# An antibody Fv against XisI

The target was the bacterial XisI protein.

Target sequence: MDTPKTYREIVKQVIGKYAKLRPSHGNIRLDTVFDEQSDRYALMQVGWNRGKRVRGNIIYITLGEGKVYVEYDGIEHGITQDLIDQGIPQNNIILEHLWEMNKILY

Starting heavy (HC) and light (LC) variable domains, each numbered sequentially: VH: QVQLVQSGAEVRKPGASVKVSCKASGDTSDDIRVSWVRQAPGQGLEWMGGINFVFGTTNYAQAFQGRVTITANESTSTAYMELSSLRSEDTAIYYCARLFDLITNSFYWGAGTLVTVSS VL: DIQMTQSPSTLSASIGDRVTITCRASEGVDILLAWYQQKPGKAPKLLIYKASTLASGAPSRFSGSGSGTDFTLTISSLQPDDFATYYCQQYFLSPYTFGGGTKLEIK

Computed backbone of the complex, before any changes:
């Protein structure tokens, strides 16, 4: 009853909740890709919007050494608050996408 | 497209309560988030609270904790904000902002509801 | 709570000027920083989200930069339609606080 959720369980829960939503525009499916053996967890969009193919990563998270690495976060409001609310301490969340985004912007 | 229609202007006396509604119409999908933001005359924007529909959680700014209640009726696509124990400084325009799509990059904003609290 | 400090509070500029507005967070907010434009009597309009991504429908002369605590909104060549009040908002951690605003006035 009171067993704490693992970070794996939390990450899968957060991504899984987003995967159940359907965008209001286009014919787009949200697919989870969970590789528990290597601790890689993704949400992918696949479909068509206004006659154009949509394929892309929405969320990508990896686990390692007691940390949760946010490799990509395409959610408008971000997922960090969601991860914290579900039990991952803020100090254990590493925002790797910031480094990549800074290179793109500059 | 989505349109947000807020309820009409309200006048209240100090100590009363007010409930403002925000109805969505158009091509909506599942609600993702709703936020309520207010703006007193000549002042800036103040986030009051909101609902995260993905996880079913409600959060309030500390200044409004205990006085604000934010709810929604998903069957009518209507969000509500109720503010109790009104004071004159609660006179403001109250905006709803709603997100209906994970991929889109904007909250849709209502036009605002003027609430006037006068003794 | 994360405090958002905008500067300047009022800015006078001429059409064609390059304008910069800054926003500082009291704690790191990643890139979860939005910029809004508001004209009198109107709801705020989203210009920039995720610090640097231009919102759909926003003019390309608007750009944003920054991460962590320090953020900048830039208008590359000021147009008459750009005279308004601008707000930043962090949405990293609840409560999702706004900056105090910057009123952009014609010089």
């Amino acid at each position: 009853m009171d067993t704490p959720k693992t970070y794996r369980e939390i990450v899968k829960q957060v991504i899984g909740k987003y995967a159940k939503l359907r965008p209001s525009h286009g014919n787009i499916r949200l697919d989870t890709v969970f590789d528990e053996q290597s601790d890689r967890y993704a949400l992918m969009q696949v479909g068509w919007n206004r006659g154009k193919r949509v394929r892309g990563n929405i969320i990508y998270i990896t686990l390692g050494e007691g940390k949760v690495y946010v490799e990509y976060d395409g959610i408008e409001h971000g997922i960090t608050q969601d991860l914290i609310d579900q039990g991952i301490p803020q100090n254990n969340i590493i925002l790797e996408h910031l480094w990549e985004m800074n290179k793109i912007l500059y | 497209q989505v349109q947000l229609v807020q309820s009409g202007a309200e006048v209240r006396k100090p100590g009363a309560s007010v409930k403002v509604s925000c109805k969505a119409s158009g091509d909506t999908s599942d609600d993702i988030r709703v936020s309520w933001v207010r703006q007193a005359p000549g002042q800036g924007l103040e986030w009051m609270g909101g609902i995260n529909f993905v996880f079913g959680t409600t959060n309030y700014a500390q200044a409004f904790q205990g006085r604000v209640t934010i709810t929604a009726n998903e069957s009518t696509s209507t969000a509500y904000m109720e503010l109790s124990s009104l004071r004159s400084e609660d006179t403001a325009i109250y905006y709803c902002a709603r997100l209906f799509d994970l991929i889109t990059n904007s909250f849709y904003w209502g036009a605002g509801t003027l609430v006037t609290v006068s003794s | 709570d994360i405090q958002m400090t905008q500067s300047p509070s009022t800015l006078s500029a001429s059409i064609g000027d390059r304008v910069t507005i800054t926003c500082r967070a009291s704690e790191g907010v990643d890139i979860l920083l939005a910029w809004y434009q508001q004209k009198p009597g109107k709801a705020p309009k989203l210009l920039i989200y995720k610090a640097s991504t231009l919102a759909s429908g926003a003019p390309s002369r608007f750009s944003g930069s920054g991460s962590g605590t320090d953020f900048t909104l830039t208008i590359s060549s000021l147009q008459p339609d750009d005279f308004a009040t601008y707000y930043c908002q962090q949405y990293f951690l609840s409560p999702y606080t706004f900056g105090g605003g910057t009123k952009l006035e014609i010089k």

Every structure and effect on binding described here came from prediction, so each is a plausible guess and not a measurement.

## The LC loops and HC CDR-H2

Round 1 tried LC D30→N + LC Y96→R, and predicted affinity was lower than for the starting design. LC D30 had rested against target L95 and hydrogen-bonded to target H97, while LC Y96 only grazed target Q81. The variant could not be placed reliably on the target, leaving it unclear whether the lost negative charge or the added positive one mattered.

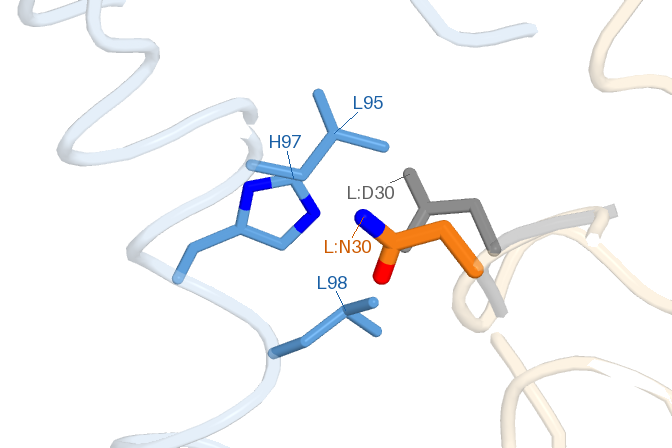
LC D30→N overlaid on the earlier pose, with the old side chain gray, the new one orange, and target L95, H97 and L98 blue. Each close-up shows one of several predicted models, with close polar atoms joined by dashes; the description keeps to bonds found in a majority of the models.

Round 2 combined HC F55→D + HC N105→R + LC I31→N. Predicted affinity was much lower, with no dependable binding pose. HC F55 had lain against target V14, K17, Y18 and D82, LC I31 against target L98, and HC N105 just within reach of target E76. Swapping an aromatic ring for a carboxylate beside target D82 was plausibly costly, but the mutations were not separated.

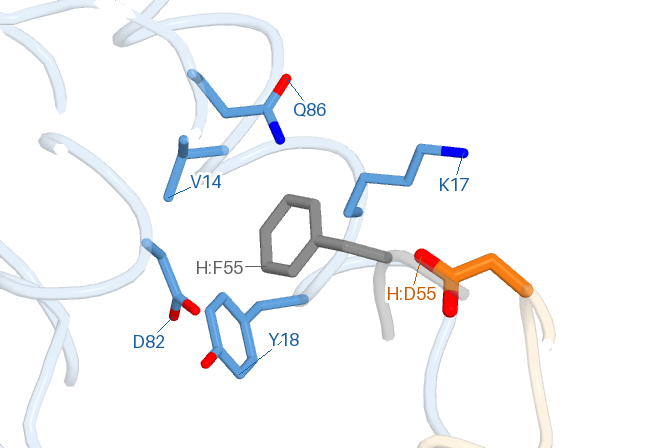
HC F55→D overlaid on the earlier pose, near target V14, K17, Y18 and D82.

In round 3, LC L93→R alone gave far lower predicted affinity. The leucine had only brushed target Q81, I84 and Q90, and the arginine variant had no reliable pose. A long, charged side chain may fit poorly here, though such light contacts did not explain so large a drop.

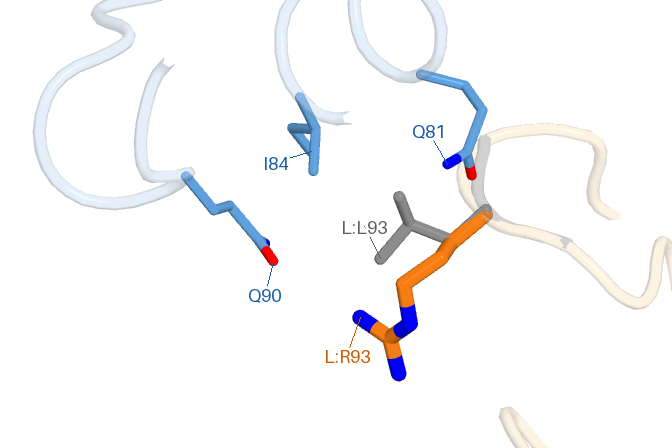
LC L93→R overlaid on the earlier pose, near target Q81, I84 and Q90.

Round 4, HC T28→N + HC F55→L, left predicted affinity much lower and the pose uncertain. HC T28 had made no lasting contact, which pointed suspicion at position 55. Leucine is hydrophobic but lacks the broad ring that had covered the target's helical surface around Y18. An indirect effect of HC N28 remained possible.

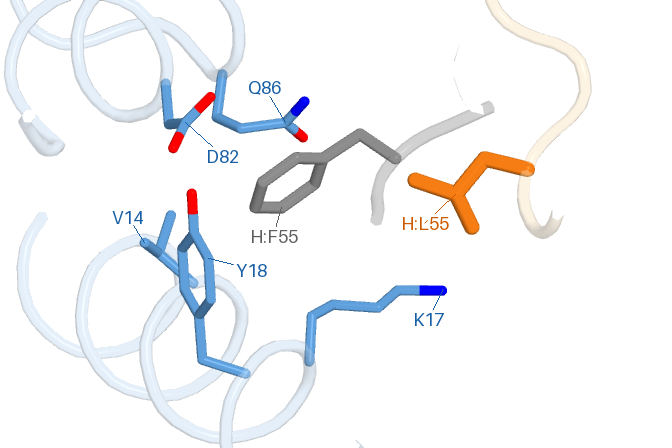
HC F55→L overlaid on the earlier pose, near target V14, K17, Y18 and D82.

## CDR-H3, CDR-L1 and the target loop around E76

With HC N105→K in round 5, predicted affinity was essentially unchanged. The asparagine had scarcely reached target E76, whereas the lysine lay against it and formed a salt bridge. Elsewhere, HC D101 gained contact with target S24, and LC K50 lost its hydrogen bond to the backbone of target D73. These shifts may have cancelled out, and the mutation was not kept.

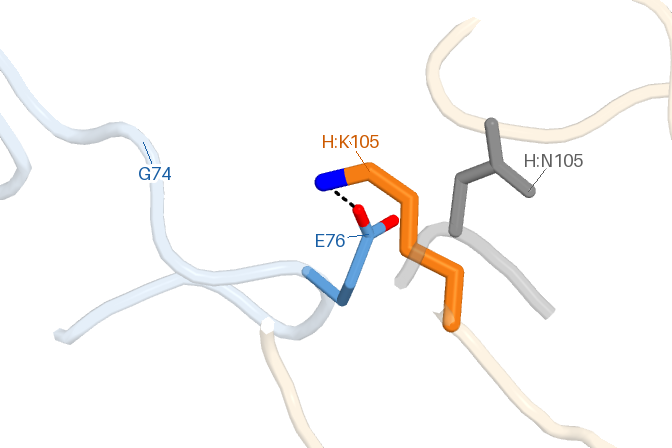
HC N105→K beside target G74 and E76.

Round 6 paired LC D30→N + LC I31→S, and predicted affinity came out far lower. No trustworthy pose emerged. The pair altered the residues that had met target L95, H97 and L98, removing both a charge and a hydrophobic side chain. Either loss could have loosened this edge of the interface.

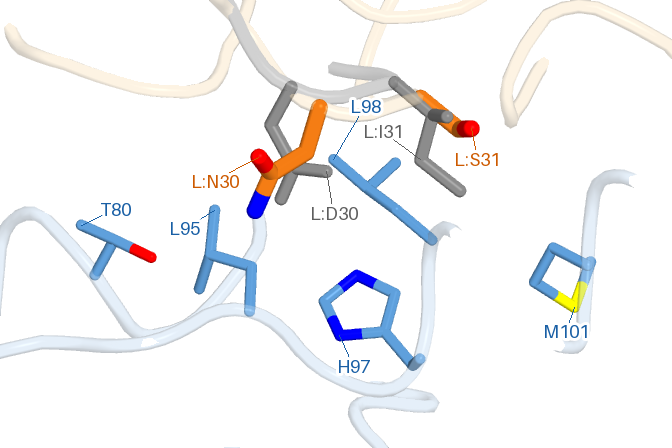
LC D30→N + LC I31→S overlaid on the earlier pose, near target L95, H97 and L98.

LC L32→D, in round 7, made predicted affinity much lower. The leucine had sat against target G78, and the aspartate variant could not be positioned with confidence. That target loop carries E76, with D73 close by, so repulsion between negative charges was a reasonable explanation.

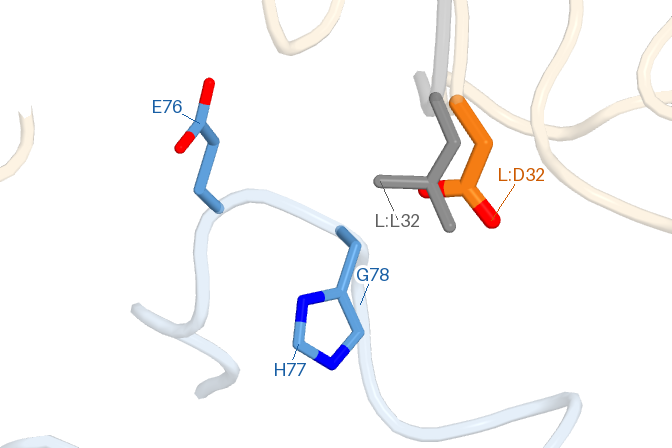
LC L32→D overlaid on the earlier pose, near target E76, H77 and G78.

Round 8 tried HC L102→I, and predicted affinity was higher. Like the leucine, the isoleucine nestled against target Y18, L21 and I75, but its backbone also hydrogen-bonded to the backbone of target E76. Branching nearer the main chain may have settled the loop while preserving the hydrophobic fit. This design became the running best.

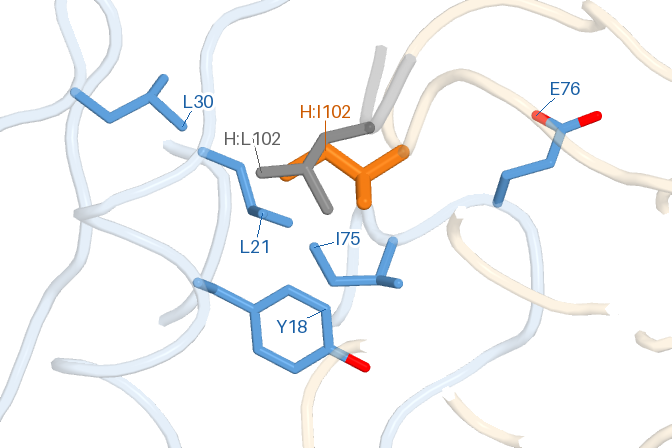
HC L102→I among target Y18, L21, L30, I75 and E76.

For round 9, HC I32→P + HC I103→F + LC Y91→R, predicted affinity was lower than for the running best. HC F103 kept the isoleucine's contact with target I58 and also reached target P23 and L30. However, HC P32 lost the faint contacts with target L21 and H77, and LC R91 only skimmed target H77, where the tyrosine had rested. Those losses, or proline's backbone restraint, may have outweighed the extra packing.

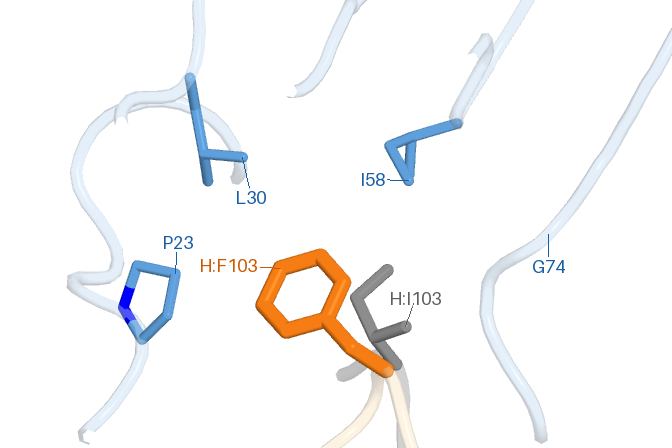
HC I103→F near target P23, L30 and I58.

## CDR-H2 and the helical surface at target K17 and Y18

Round 10 introduced HC V54→L + HC F55→L, with far lower predicted affinity and no settled pose. HC V54 had fitted against target K17 and Y18, beside the ring of HC F55. Both replacements were hydrophobic, suggesting that this surface needed a particular shape as well.

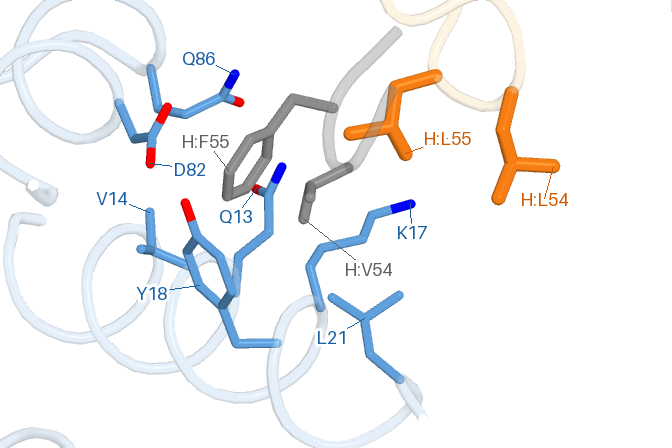
HC V54→L + HC F55→L overlaid on the earlier pose, near target V14, K17, Y18 and D82.

After HC N52→K + HC V54→M + LC F92→S in round 11, predicted affinity was much lower. HC N52 had hydrogen-bonded to target D82, HC V54 had met target K17 and Y18, and LC F92 had covered target T80 and L95. Lysine could in principle pair with the aspartate, but no reliable pose showed this, and the loss could not be assigned to one mutation.

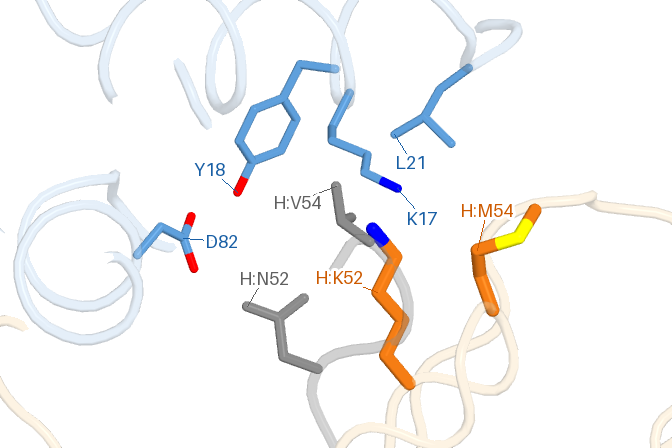
HC N52→K + HC V54→M overlaid on the earlier pose, near target K17, Y18 and D82.

Round 12 tested HC R33→N + HC V54→M. Predicted affinity was far lower, and the binding mode was unresolved. HC R33 had formed a salt bridge with target D82, which a short, neutral asparagine cannot reproduce. The longer methionine may also have crowded target K17 and Y18.

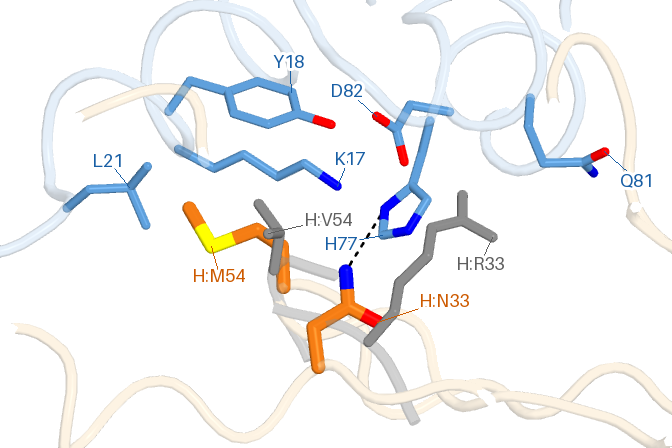
HC R33→N + HC V54→M with target K17, Y18, H77 and D82.

In round 13, HC V54→Y + HC L99→H + LC K50→Y yielded much lower predicted affinity, without a convincing pose. HC L99 had leaned on target E76 and H77, and LC K50 on target E76. Removing a positive charge beside that glutamate could have hurt, as could a polar residue at HC 99 or a bulky one at HC 54.

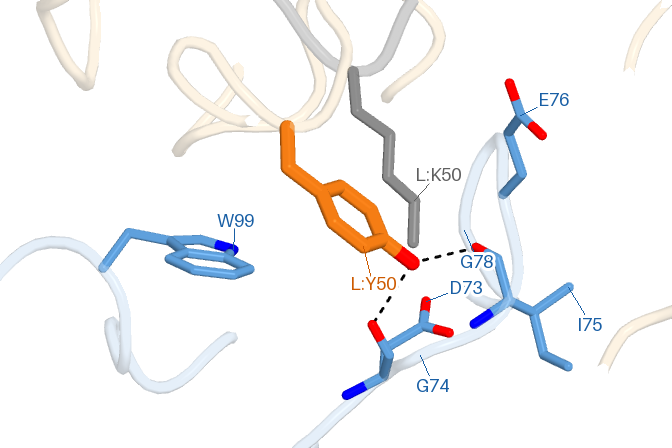
LC K50→Y near target D73, G74, I75 and E76.

## CDR-L1, the HC loops and the target's loops

Round 14 brought together HC T104→S + LC L32→R + LC S94→N, and predicted affinity was higher. LC L32 had only brushed target E76, H77 and G78. The arginine formed a salt bridge with target D73, hydrogen-bonded to the backbone of target D73, I75 and E76, and lay against target H77. A positive hydrogen-bond donor suits this acidic loop, consistent with the aspartate result in round 7, although the arginine was not tested alone.

LC N94 kept the backbone hydrogen bond to target Q81 and added packing there, while HC S104 lost a faint contact with target H25. LC Y91 gained a hydrogen bond to target E76, and LC D30 let go of target H97. All three mutations entered the running best.

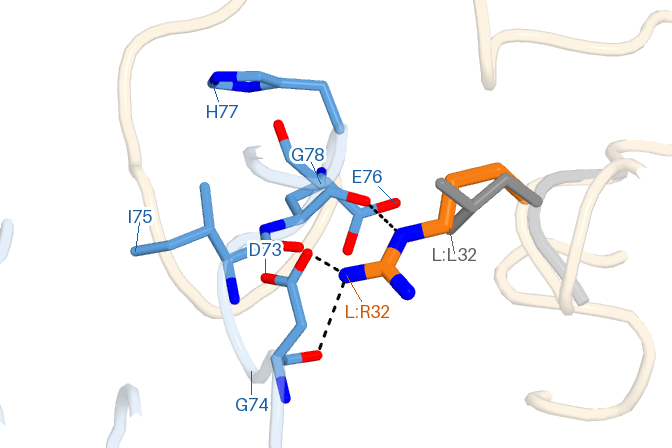
LC L32→R beside target D73, I75, E76 and H77.

Round 15, HC D101→E + LC R32→Y, gave lower predicted affinity. LC Y32 hydrogen-bonded to target D73 and touched target H77 and G78, but lacked the arginine's salt bridge and backbone hydrogen bonds. HC E101 kept a hydrogen bond to target S24 without the packing. LC D30 regained target H97, while LC Y91 lost its bond to target E76. The result fitted a preference for arginine at LC 32, though HC E101 may have contributed.

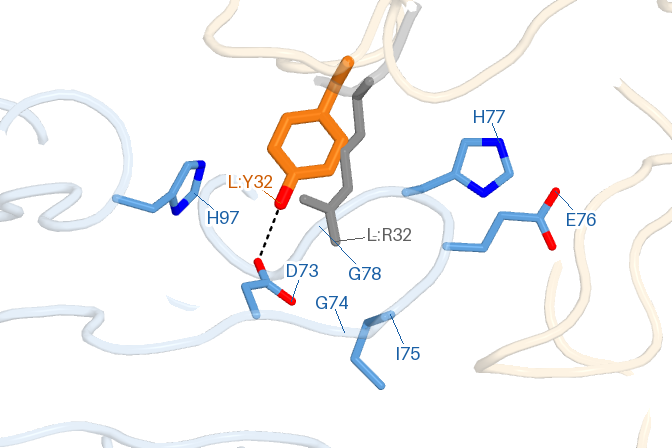
LC R32→Y beside target D73, H77 and G78.

When round 16 tried HC V54→R, predicted affinity was far lower. The valine had been tucked against target K17, Y18 and L21, and the variant had no dependable pose. Repulsion from target K17 was possible, but every larger residue tried here, charged or not, had appeared in a much weaker prediction. Limited room was the simpler inference, although only arginine was tested alone.

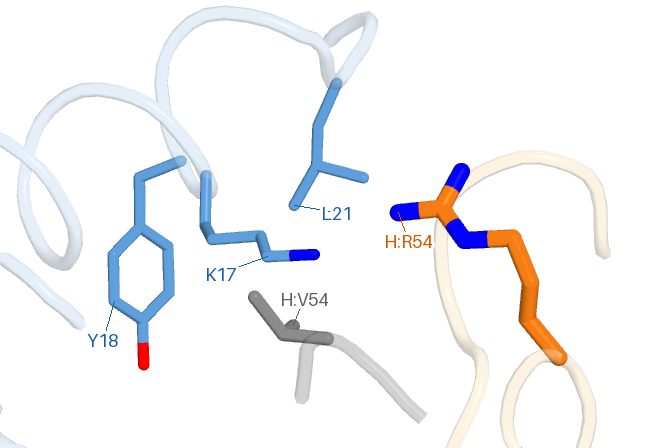
HC V54→R overlaid on the earlier pose, near target K17, Y18 and L21.

Round 17 made HC S29→R + LC Y91→T, and predicted affinity was higher. The serine had touched target S24, whereas HC R29 lay along target R22 and S24 and hydrogen-bonded to the backbone of target P23 and S24. Nearby, HC D27, D30 and I32 gained packing on target S24, R22 and L21, respectively. LC T91 stayed against target H77 but lost the tyrosine's hydrogen bond to target E76. LC R32 also lost its bond to that residue's backbone, and HC V54 its contact with target L21. A closer CDR-H1 fit probably outweighed these losses, though neither mutation was isolated. Both were kept.

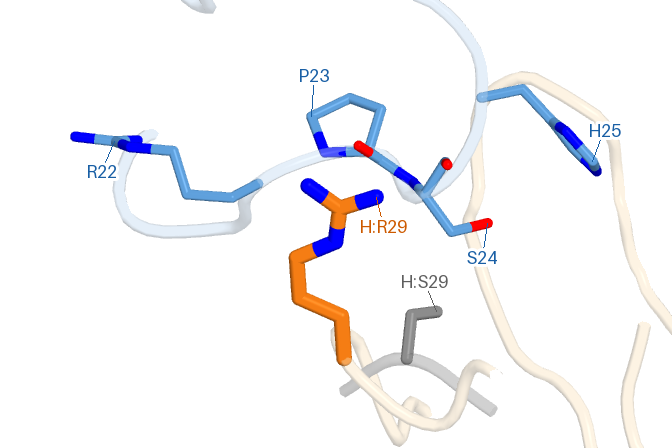
HC S29→R beside target R22, P23, S24 and H25.

## The whole interface

The round 17 design was the best overall, with a confidently modelled interface and much higher predicted affinity than the start. It carried HC S29→R + HC L102→I + HC T104→S + LC L32→R + LC Y91→T + LC S94→N.

Final sequences: VH: QVQLVQSGAEVRKPGASVKVSCKASGDTRDDIRVSWVRQAPGQGLEWMGGINFVFGTTNYAQAFQGRVTITANESTSTAYMELSSLRSEDTAIYYCARLFDIISNSFYWGAGTLVTVSS VL: DIQMTQSPSTLSASIGDRVTITCRASEGVDIRLAWYQQKPGKAPKLLIYKASTLASGAPSRFSGSGSGTDFTLTISSLQPDDFATYYCQQTFLNPYTFGGGTKLEIK

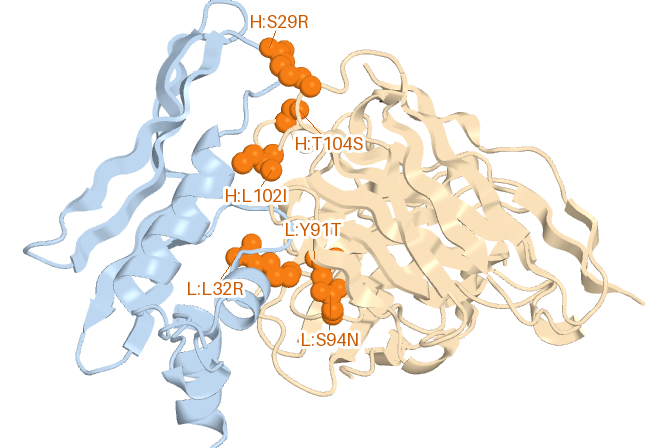
The final complex, with the target pale blue, the binder pale orange and side chains that differ from the start as orange spheres.

The predictions favored closely fitted hydrophobic residues over target V14, K17, Y18, L21 and I75: a small valine at HC 54, an aromatic ring at HC 55 and isoleucine at HC 102. Around target D73 to H77, they favored positive hydrogen-bond donors, especially LC R32, alongside LC K50 and HC R33, which finally paired with target E76. Target R22 to H25 offered backbone hydrogen bonds to HC R29, D30 and D101. HC N52 bonded to target D82, LC N94 met target Q81, and LC F92 covered target T80 and L95.

The clearest predicted liabilities were aspartate at LC 32 and arginine at LC 93 or HC 54. Combined mutations also argued, less directly, against other large residues at HC 54, replacing HC F55, or altering LC D30 and I31. Added charge was not enough in itself, since the salt bridge from HC K105 left predicted affinity about the same.